User: An exposed tyrosine, flanked by basic residues, marks the binding site on the ARID domain of Arabidopsis thaliana high mobility group B protein 15.

The target is: VADPRLFMTSLERLHSLLGTKFMVPIIGGRDLDLHKLFVEVTSRGGINKILNERRWKEVTATFVFPPTATNASYVLRKYYFSLLNNYEQIYF

The starting minibinder is: SAFEARLSRRVDQVAALQRRYPEEIARDPELRRYEAAIKEADDGMEDRRLLQLAEEFIAVVRERFEN

Computed backbone of the complex, before any changes:
């Protein structure tokens, strides 16, 4: 999981096994760093703990978004659930 | 859920309008206040308030620039 390439390969494999579509999202004109997002969430105990403790802003603050990305927190949370939640359940 | 689908659509619409009218929005103090309120609601995970603000923002932008 610390190796971004291994992470991405295993994430893509999981989506293939589940039959779910995998695409790297673009936010504010840049590819979303899914490995960073996963690490920032899991280092704080996982998505459910973060949301229950209302700490999601700590995760989103580690990303630099353009000023026009006024909804970045919602978009990031949506992508976590669609792309990383199953991976977290299995691996973390 | 229908609420989550509507919220997702409105968030996408806000982003699309921001891309289409960047300078018009930047020079409009009311729209900038909406953007700040949207960011505040977004940061606070206030999803119902975020939806309300997004819909209001969309309506004002369309009224001012697409009528």
């Amino acid at each position: 999981v610390a190796d971004p390439r291994l992470f991405m390969t295993s994430l893509e494999r999981l989506h293939s096994l589940l039959g779910t579509k995998f695409m790297v999202p673009i936010i504010g004109g840049r590819d979303l760093d899914l490995h960073k997002l996963f690490v920032e969430v899991t280092s704080r105990g996982g998505i459910n703990k973060i949301l229950n403790e209302r700490r999601w802003k700590e995760v989103t603050a580690t990303f630099v978004f353009p000023p026009t990305a006024t909804n970045a927190s919602y978009v990031l949370r949506k992508y976590y659930f669609s792309l990383l939640n199953n991976y977290e359940q299995i691996y973390f | 859920s229908a609420f989550e689908a509507r919220l997702s659509r409105r968030v996408d619409q806000v982003a699309a309008l921001q891309r289409r009218y960047p300078e018009e929005i930047a020079r409009d103090p009311e729209l900038r206040r909406y953007e700040a309120a949207i960011k505040e609601a977004d940061d606070g995970m206030e999803d119902r308030r975020l939806l309300q603000l997004a819909e209001e923002f969309i309506a004002v932008v369309r009224e001012r620039f697409e009528n």

How do they meet?

Advisor: All structures and binding outcomes here are computed, not measured. Binder Leu7, Val11 and Leu50 surround target Tyr74, while binder Asp42 hydrogen-bonds to the backbone of target Ala72, Ser73 and Tyr74. Binder Met45 rests against target Leu51, Trp56 and Arg77, and binder Asp47 forms a salt bridge with that arginine.

User: Does a candidate with Q13E and L50Q leave affinity intact?

Advisor: Predicted affinity actually rises greatly. On binder helix 4, Gln50 trades leucine's packing against target Tyr74 for a hydrogen bond to target Asn71, plausibly a good match of two amides. Binder position 13 makes no lasting contact, though its contribution isn't isolated. Both edits enter the best design so far, the base and comparison for each new candidate.

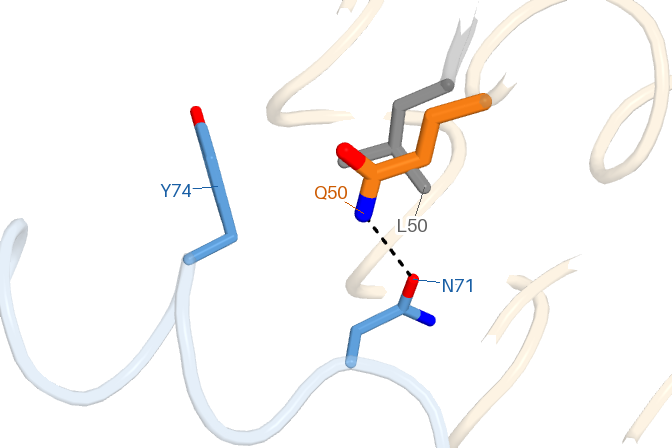
L50Q beside target Asn71 and Tyr74, with the old side chain gray, the new one orange and target residues blue. These views use one predicted model apiece and draw its polar contacts as dashes; the text follows the consensus of the predictions, so the two can differ.

User: With E13Q and Q50K, would the binder hold on more firmly?

Advisor: No, less firmly, by prediction. Binder position 13 remains out of contact, but Lys50 loses the bond to target Asn71 and sits near target Arg77, whose salt bridge disappears. Charge repulsion is a likely cause.

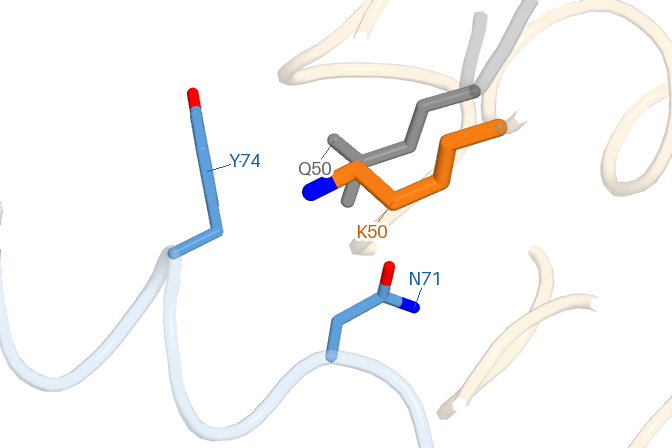
Q50K beside target Asn71 and Tyr74.

User: Would it bind better or worse after V11I and K39T?

Advisor: Worse, the model suggests. On binder helix 1, Ile11 still meets target Asn71 and Tyr74, while binder position 39 loses its faint touch on target Thr70. The binder shifts, perhaps to fit the bulkier isoleucine, and its Asp42 loses two backbone partners.

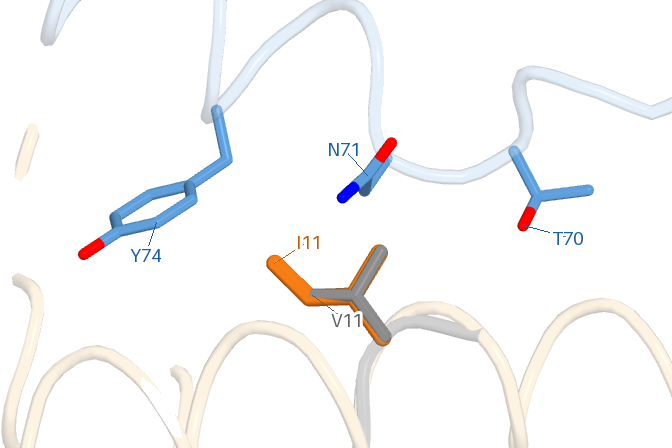
V11I near target Thr70, Asn71 and Tyr74, with the old binder overlaid on the new pose.

User: Do V14N and E35N cost us anything?

Advisor: Yes, predicted binding falls. Binder Asn14 gains a hydrogen bond to target Thr70, and binder Asn35 lies against that threonine as the glutamate does. These contacts don't explain the drop, though losing negative charge might matter.

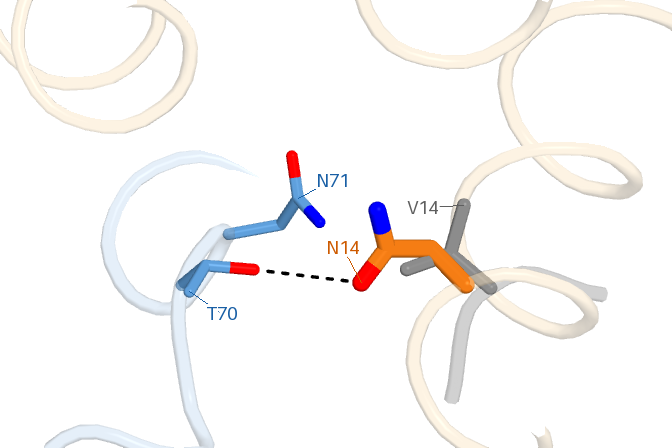
V14N beside target Thr70 and Asn71.

User: Any benefit from I38T and Q50M?

Advisor: No predicted benefit or harm, so neither is kept. Binder Met50 exchanges the bond to target Asn71 for packing against Tyr74, while binder Thr38 and Lys39 settle onto target Thr70. These gains may offset the loss.

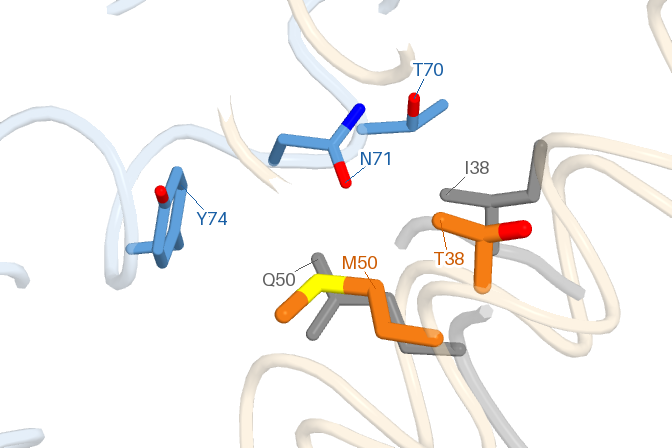
Q50M and I38T with target Thr70, Asn71 and Tyr74.

User: Summarise the binding consequence of D43E.

Advisor: Essentially unaltered in the model, and the edit is set aside. Either acid at this spot on binder helix 3 only grazes target Lys57 and Ser73.

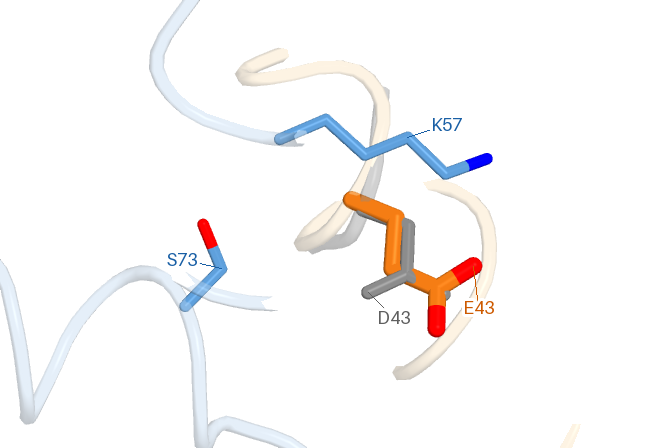
D43E beside target Lys57 and Ser73.

User: Do D43E and D47E together leave affinity intact?

Advisor: Computed affinity increases, and both join the best design so far. Binder Glu43 stays peripheral, and Glu47 keeps the salt bridge to target Arg77. Since D43E alone is neutral, the gain probably comes from D47E or the pairing; the longer acid may reach the arginine more comfortably.

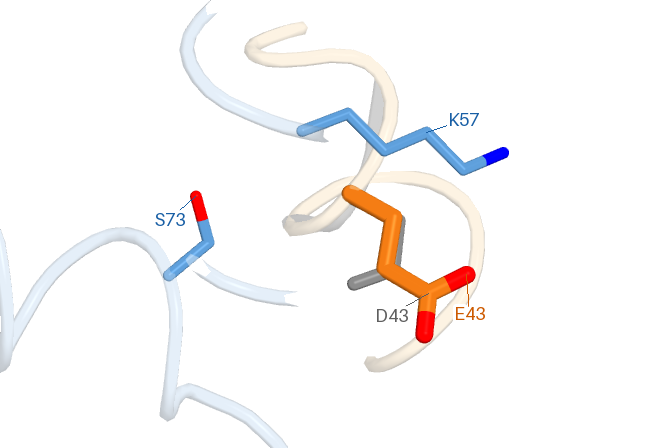
D43E in the paired candidate, with target Lys57 and Ser73.

User: Would E40R and Q50K give a firmer hold?

Advisor: No, a far weaker one is predicted, and the binder cannot be reliably placed. Its Glu40 has no stable contact to lose, whereas its Gln50 bonds to target Asn71. Both edits add positive charge, which probably suits this basic site poorly.

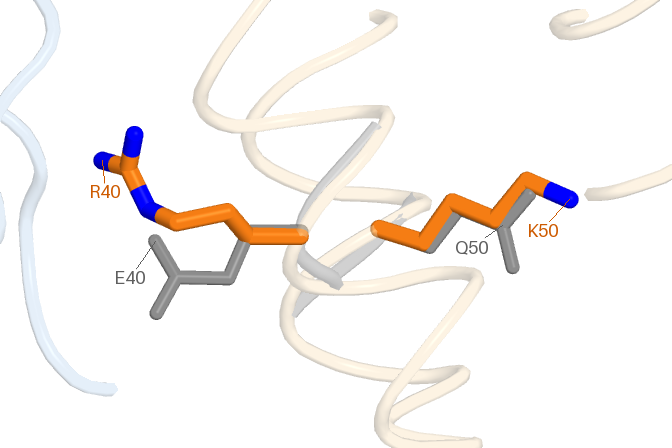
Q50K and E40R, with the old binder overlaid on the new pose.

User: Better or worse after V11Y and E43W?

Advisor: Much worse, as modelled. Binder Tyr11 extends valine's contacts to target Thr70, and binder Trp43 spreads over target Lys57, Thr60 and Ala61. However, binder Met45 leaves target Trp56, and binder Gln50 loses its hydrogen bond. The large rings may be displacing more useful contacts.

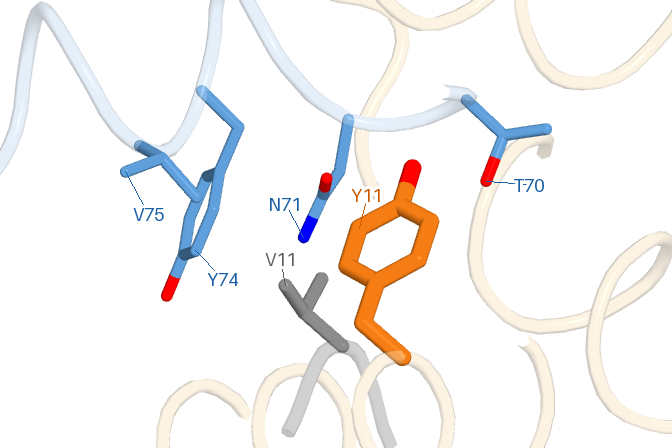
V11Y among target Thr70, Asn71, Tyr74 and Val75.

User: Does E43K cost any binding?

Advisor: Yes, the predicted loss is large, leaving no dependable binding arrangement. Binder Glu43 only brushes target Lys57, but reversing its charge plausibly makes that neighbour repulsive.

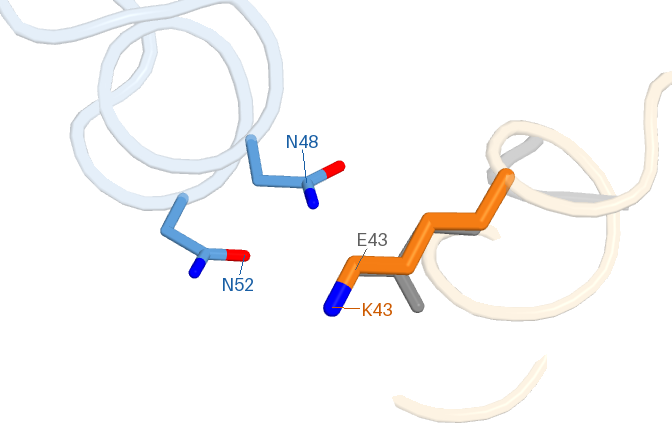
E43K near target Asn48 and Asn52, with the old binder overlaid on the new pose.

User: Any gain from E23A and Q50L?

Advisor: None; the pair is a major predicted liability. Binder Leu50 returns to target Tyr74 and gives up Asn71, while binder Met45 slips off target Trp56. This supports glutamine over leucine, although E23A also removes a charge from binder helix 2, outside the interface.

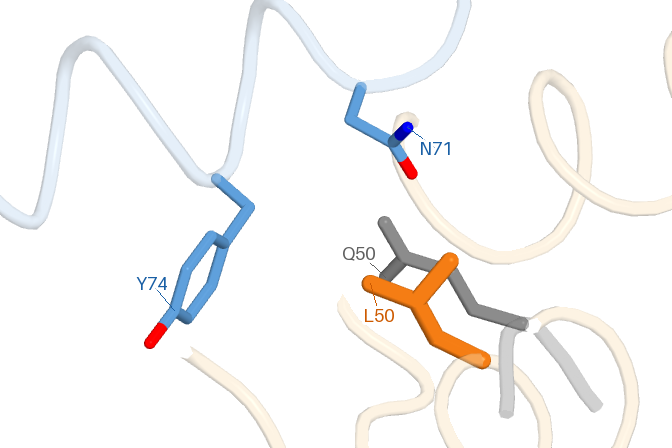
Q50L beside target Asn71 and Tyr74.

User: Sum up the effect of V11D and Q18Y.

Advisor: Sharply reduced predicted binding, with no trustworthy placement. Binder Val11 nestles against target Asn71 and Tyr74, where burying an acid would probably be costly. Binder Gln18 only skims target Thr68 and Thr70, but a bulky tyrosine there could share the blame.

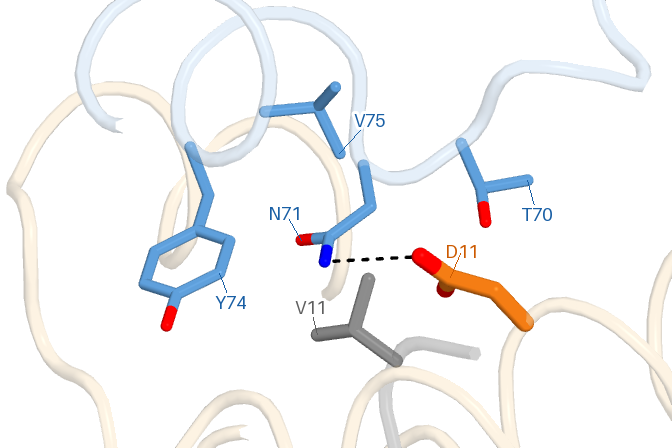
V11D among target Thr70, Asn71, Tyr74 and Val75.

User: Does K39L leave affinity intact?

Advisor: Yes, predicted affinity is intact. Leucine on binder helix 3 sits more closely against target Thr70 than lysine does, apparently to little advantage, so it isn't kept.

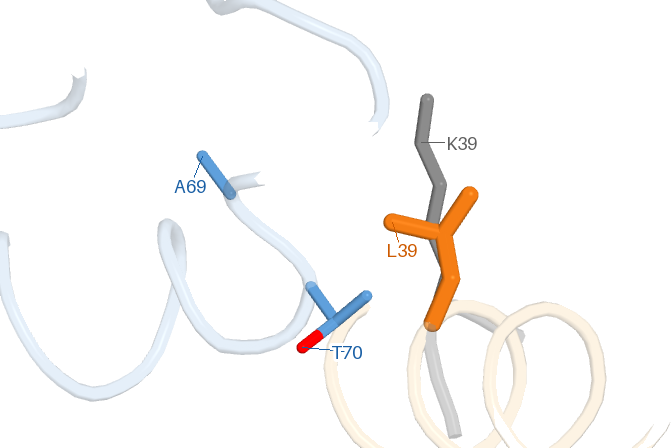
K39L beside target Ala69 and Thr70.

User: With D42T and E43Y, would it grip more firmly?

Advisor: No, far less firmly in the prediction, which finds no convincing fit. Binder Asp42's carboxylate suits the run of backbone amides at target Ala72 to Tyr74, and threonine probably cannot replace it. The binder also loses its acid near target Lys57, so neither edit can be singled out.

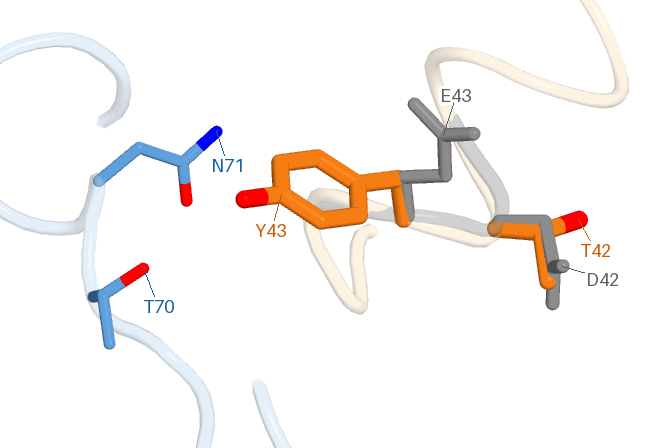
D42T and E43Y near target Thr70 and Asn71, with the old binder overlaid on the new pose.

User: Would it bind better or worse after R19A?

Advisor: Better, by prediction, and the edit joins the best design so far. Neither side chain at this position on binder helix 1 steadily touches the target, so contacts offer no explanation. Less positive charge may ease long-range repulsion.

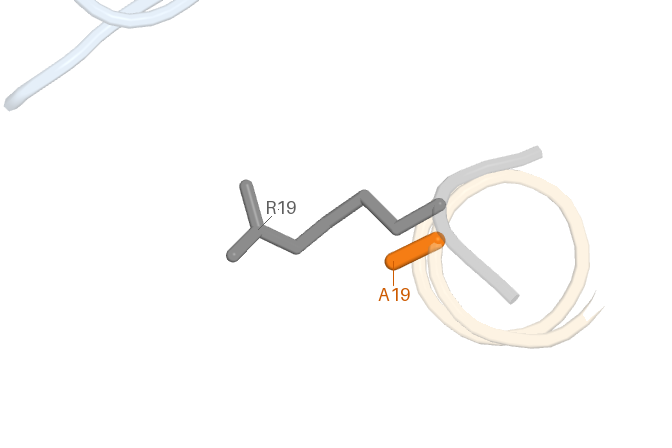
R19A, with no target residue close enough to draw.

User: Do E35Q and E47D cost us anything?

Advisor: Yes, a great deal of predicted binding. Binder Gln35 still lies against target Thr70, and binder Asp47 still pairs with target Arg77, so the contacts reveal little. The shorter reach at 47, the lost charge at 35, or both may be responsible.

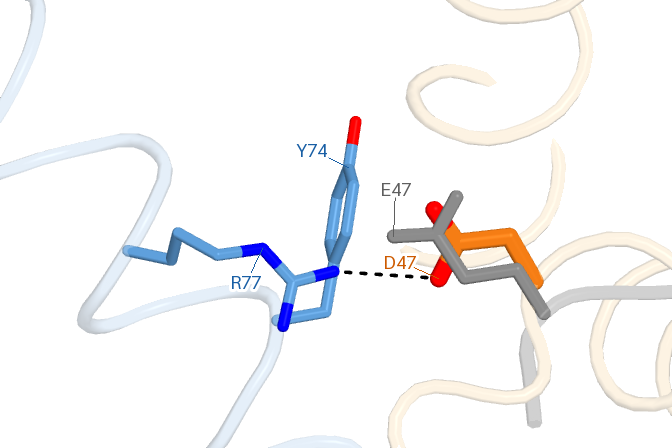
E47D beside target Tyr74 and Arg77.

User: Any benefit from V14T and Q50R?

Advisor: None; predicted binding is far weaker. Binder position 14 stays marginal. Binder Arg50 keeps the bond to target Asn71 and reaches Tyr74, but binder Leu7 loses that ring. The new charge also approaches target Arg77, again suggesting repulsion.

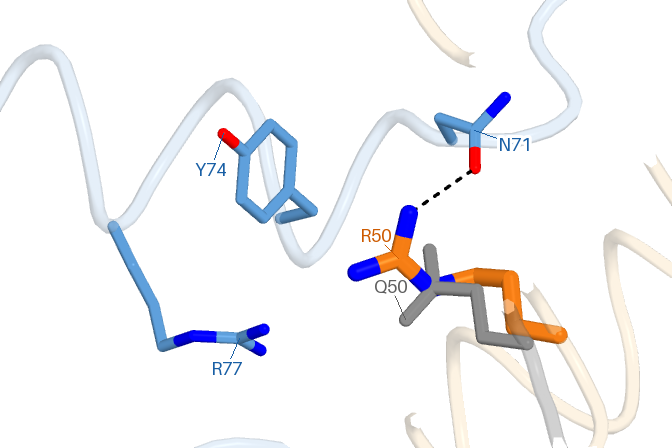
Q50R with target Asn71, Tyr74 and Arg77.

User: Summarise the consequence of D12Q and M45E.

Advisor: Reduced binding is expected. Binder position 12 has no regular contact either way. In the binder's loop, Glu45 only grazes target Arg54, Trp56, Lys57 and Arg77, giving up methionine's snug fit. Even among basic residues, this patch seems to prefer a nonpolar side chain.

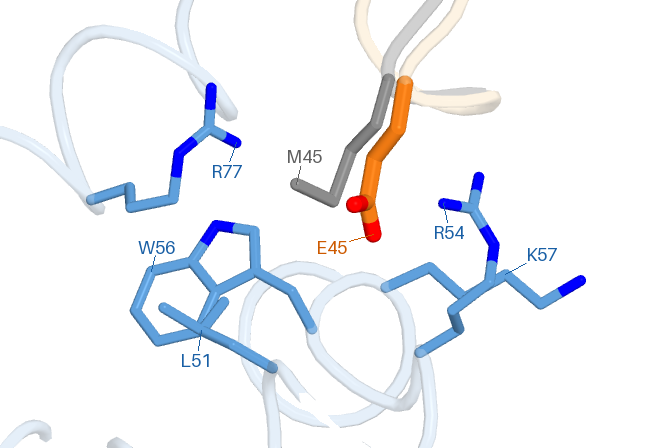
M45E among target Leu51, Arg54, Trp56, Lys57 and Arg77.

User: Which design is best overall?

Advisor: The one carrying Q13E, R19A, D43E, D47E and L50Q, predicted to bind far better than the start.

Its sequence is: SAFEARLSRRVDEVAALQARYPEEIARDPELRRYEAAIKEADEGMEERRQLQLAEEFIAVVRERFEN

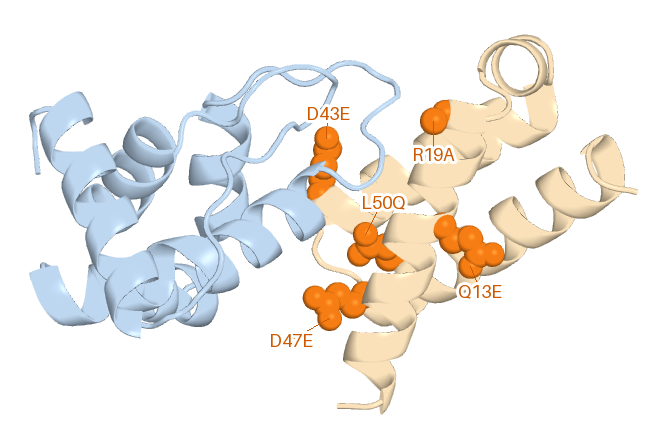
The final complex, with the target pale blue, the binder pale orange and the side chains that differ from the start as orange spheres.

User: What does this target want from a binder?

Advisor: The predictions favor a compact nonpolar contact with target Tyr74, supplied by binder Leu7 and Val11, and a flexible nonpolar binder Met45 against target Leu51 and Trp56. Around these, they favor binder Asp42 on the target backbone at Ala72 to Tyr74, binder Glu47 opposite target Arg77, and a neutral binder Gln50 bonding to target Asn71, although methionine there is tolerated alongside I38T.

They also favor keeping acids at binder positions 35 and 43 and trading Arg19 for alanine. They weigh against positive charge at binder positions 43 and 50, extra bulk or charge at 11, and an acid at 45. Most of these lessons rest on paired edits; the cost of lysine at 43 and the gain from alanine at 19 are each seen alone.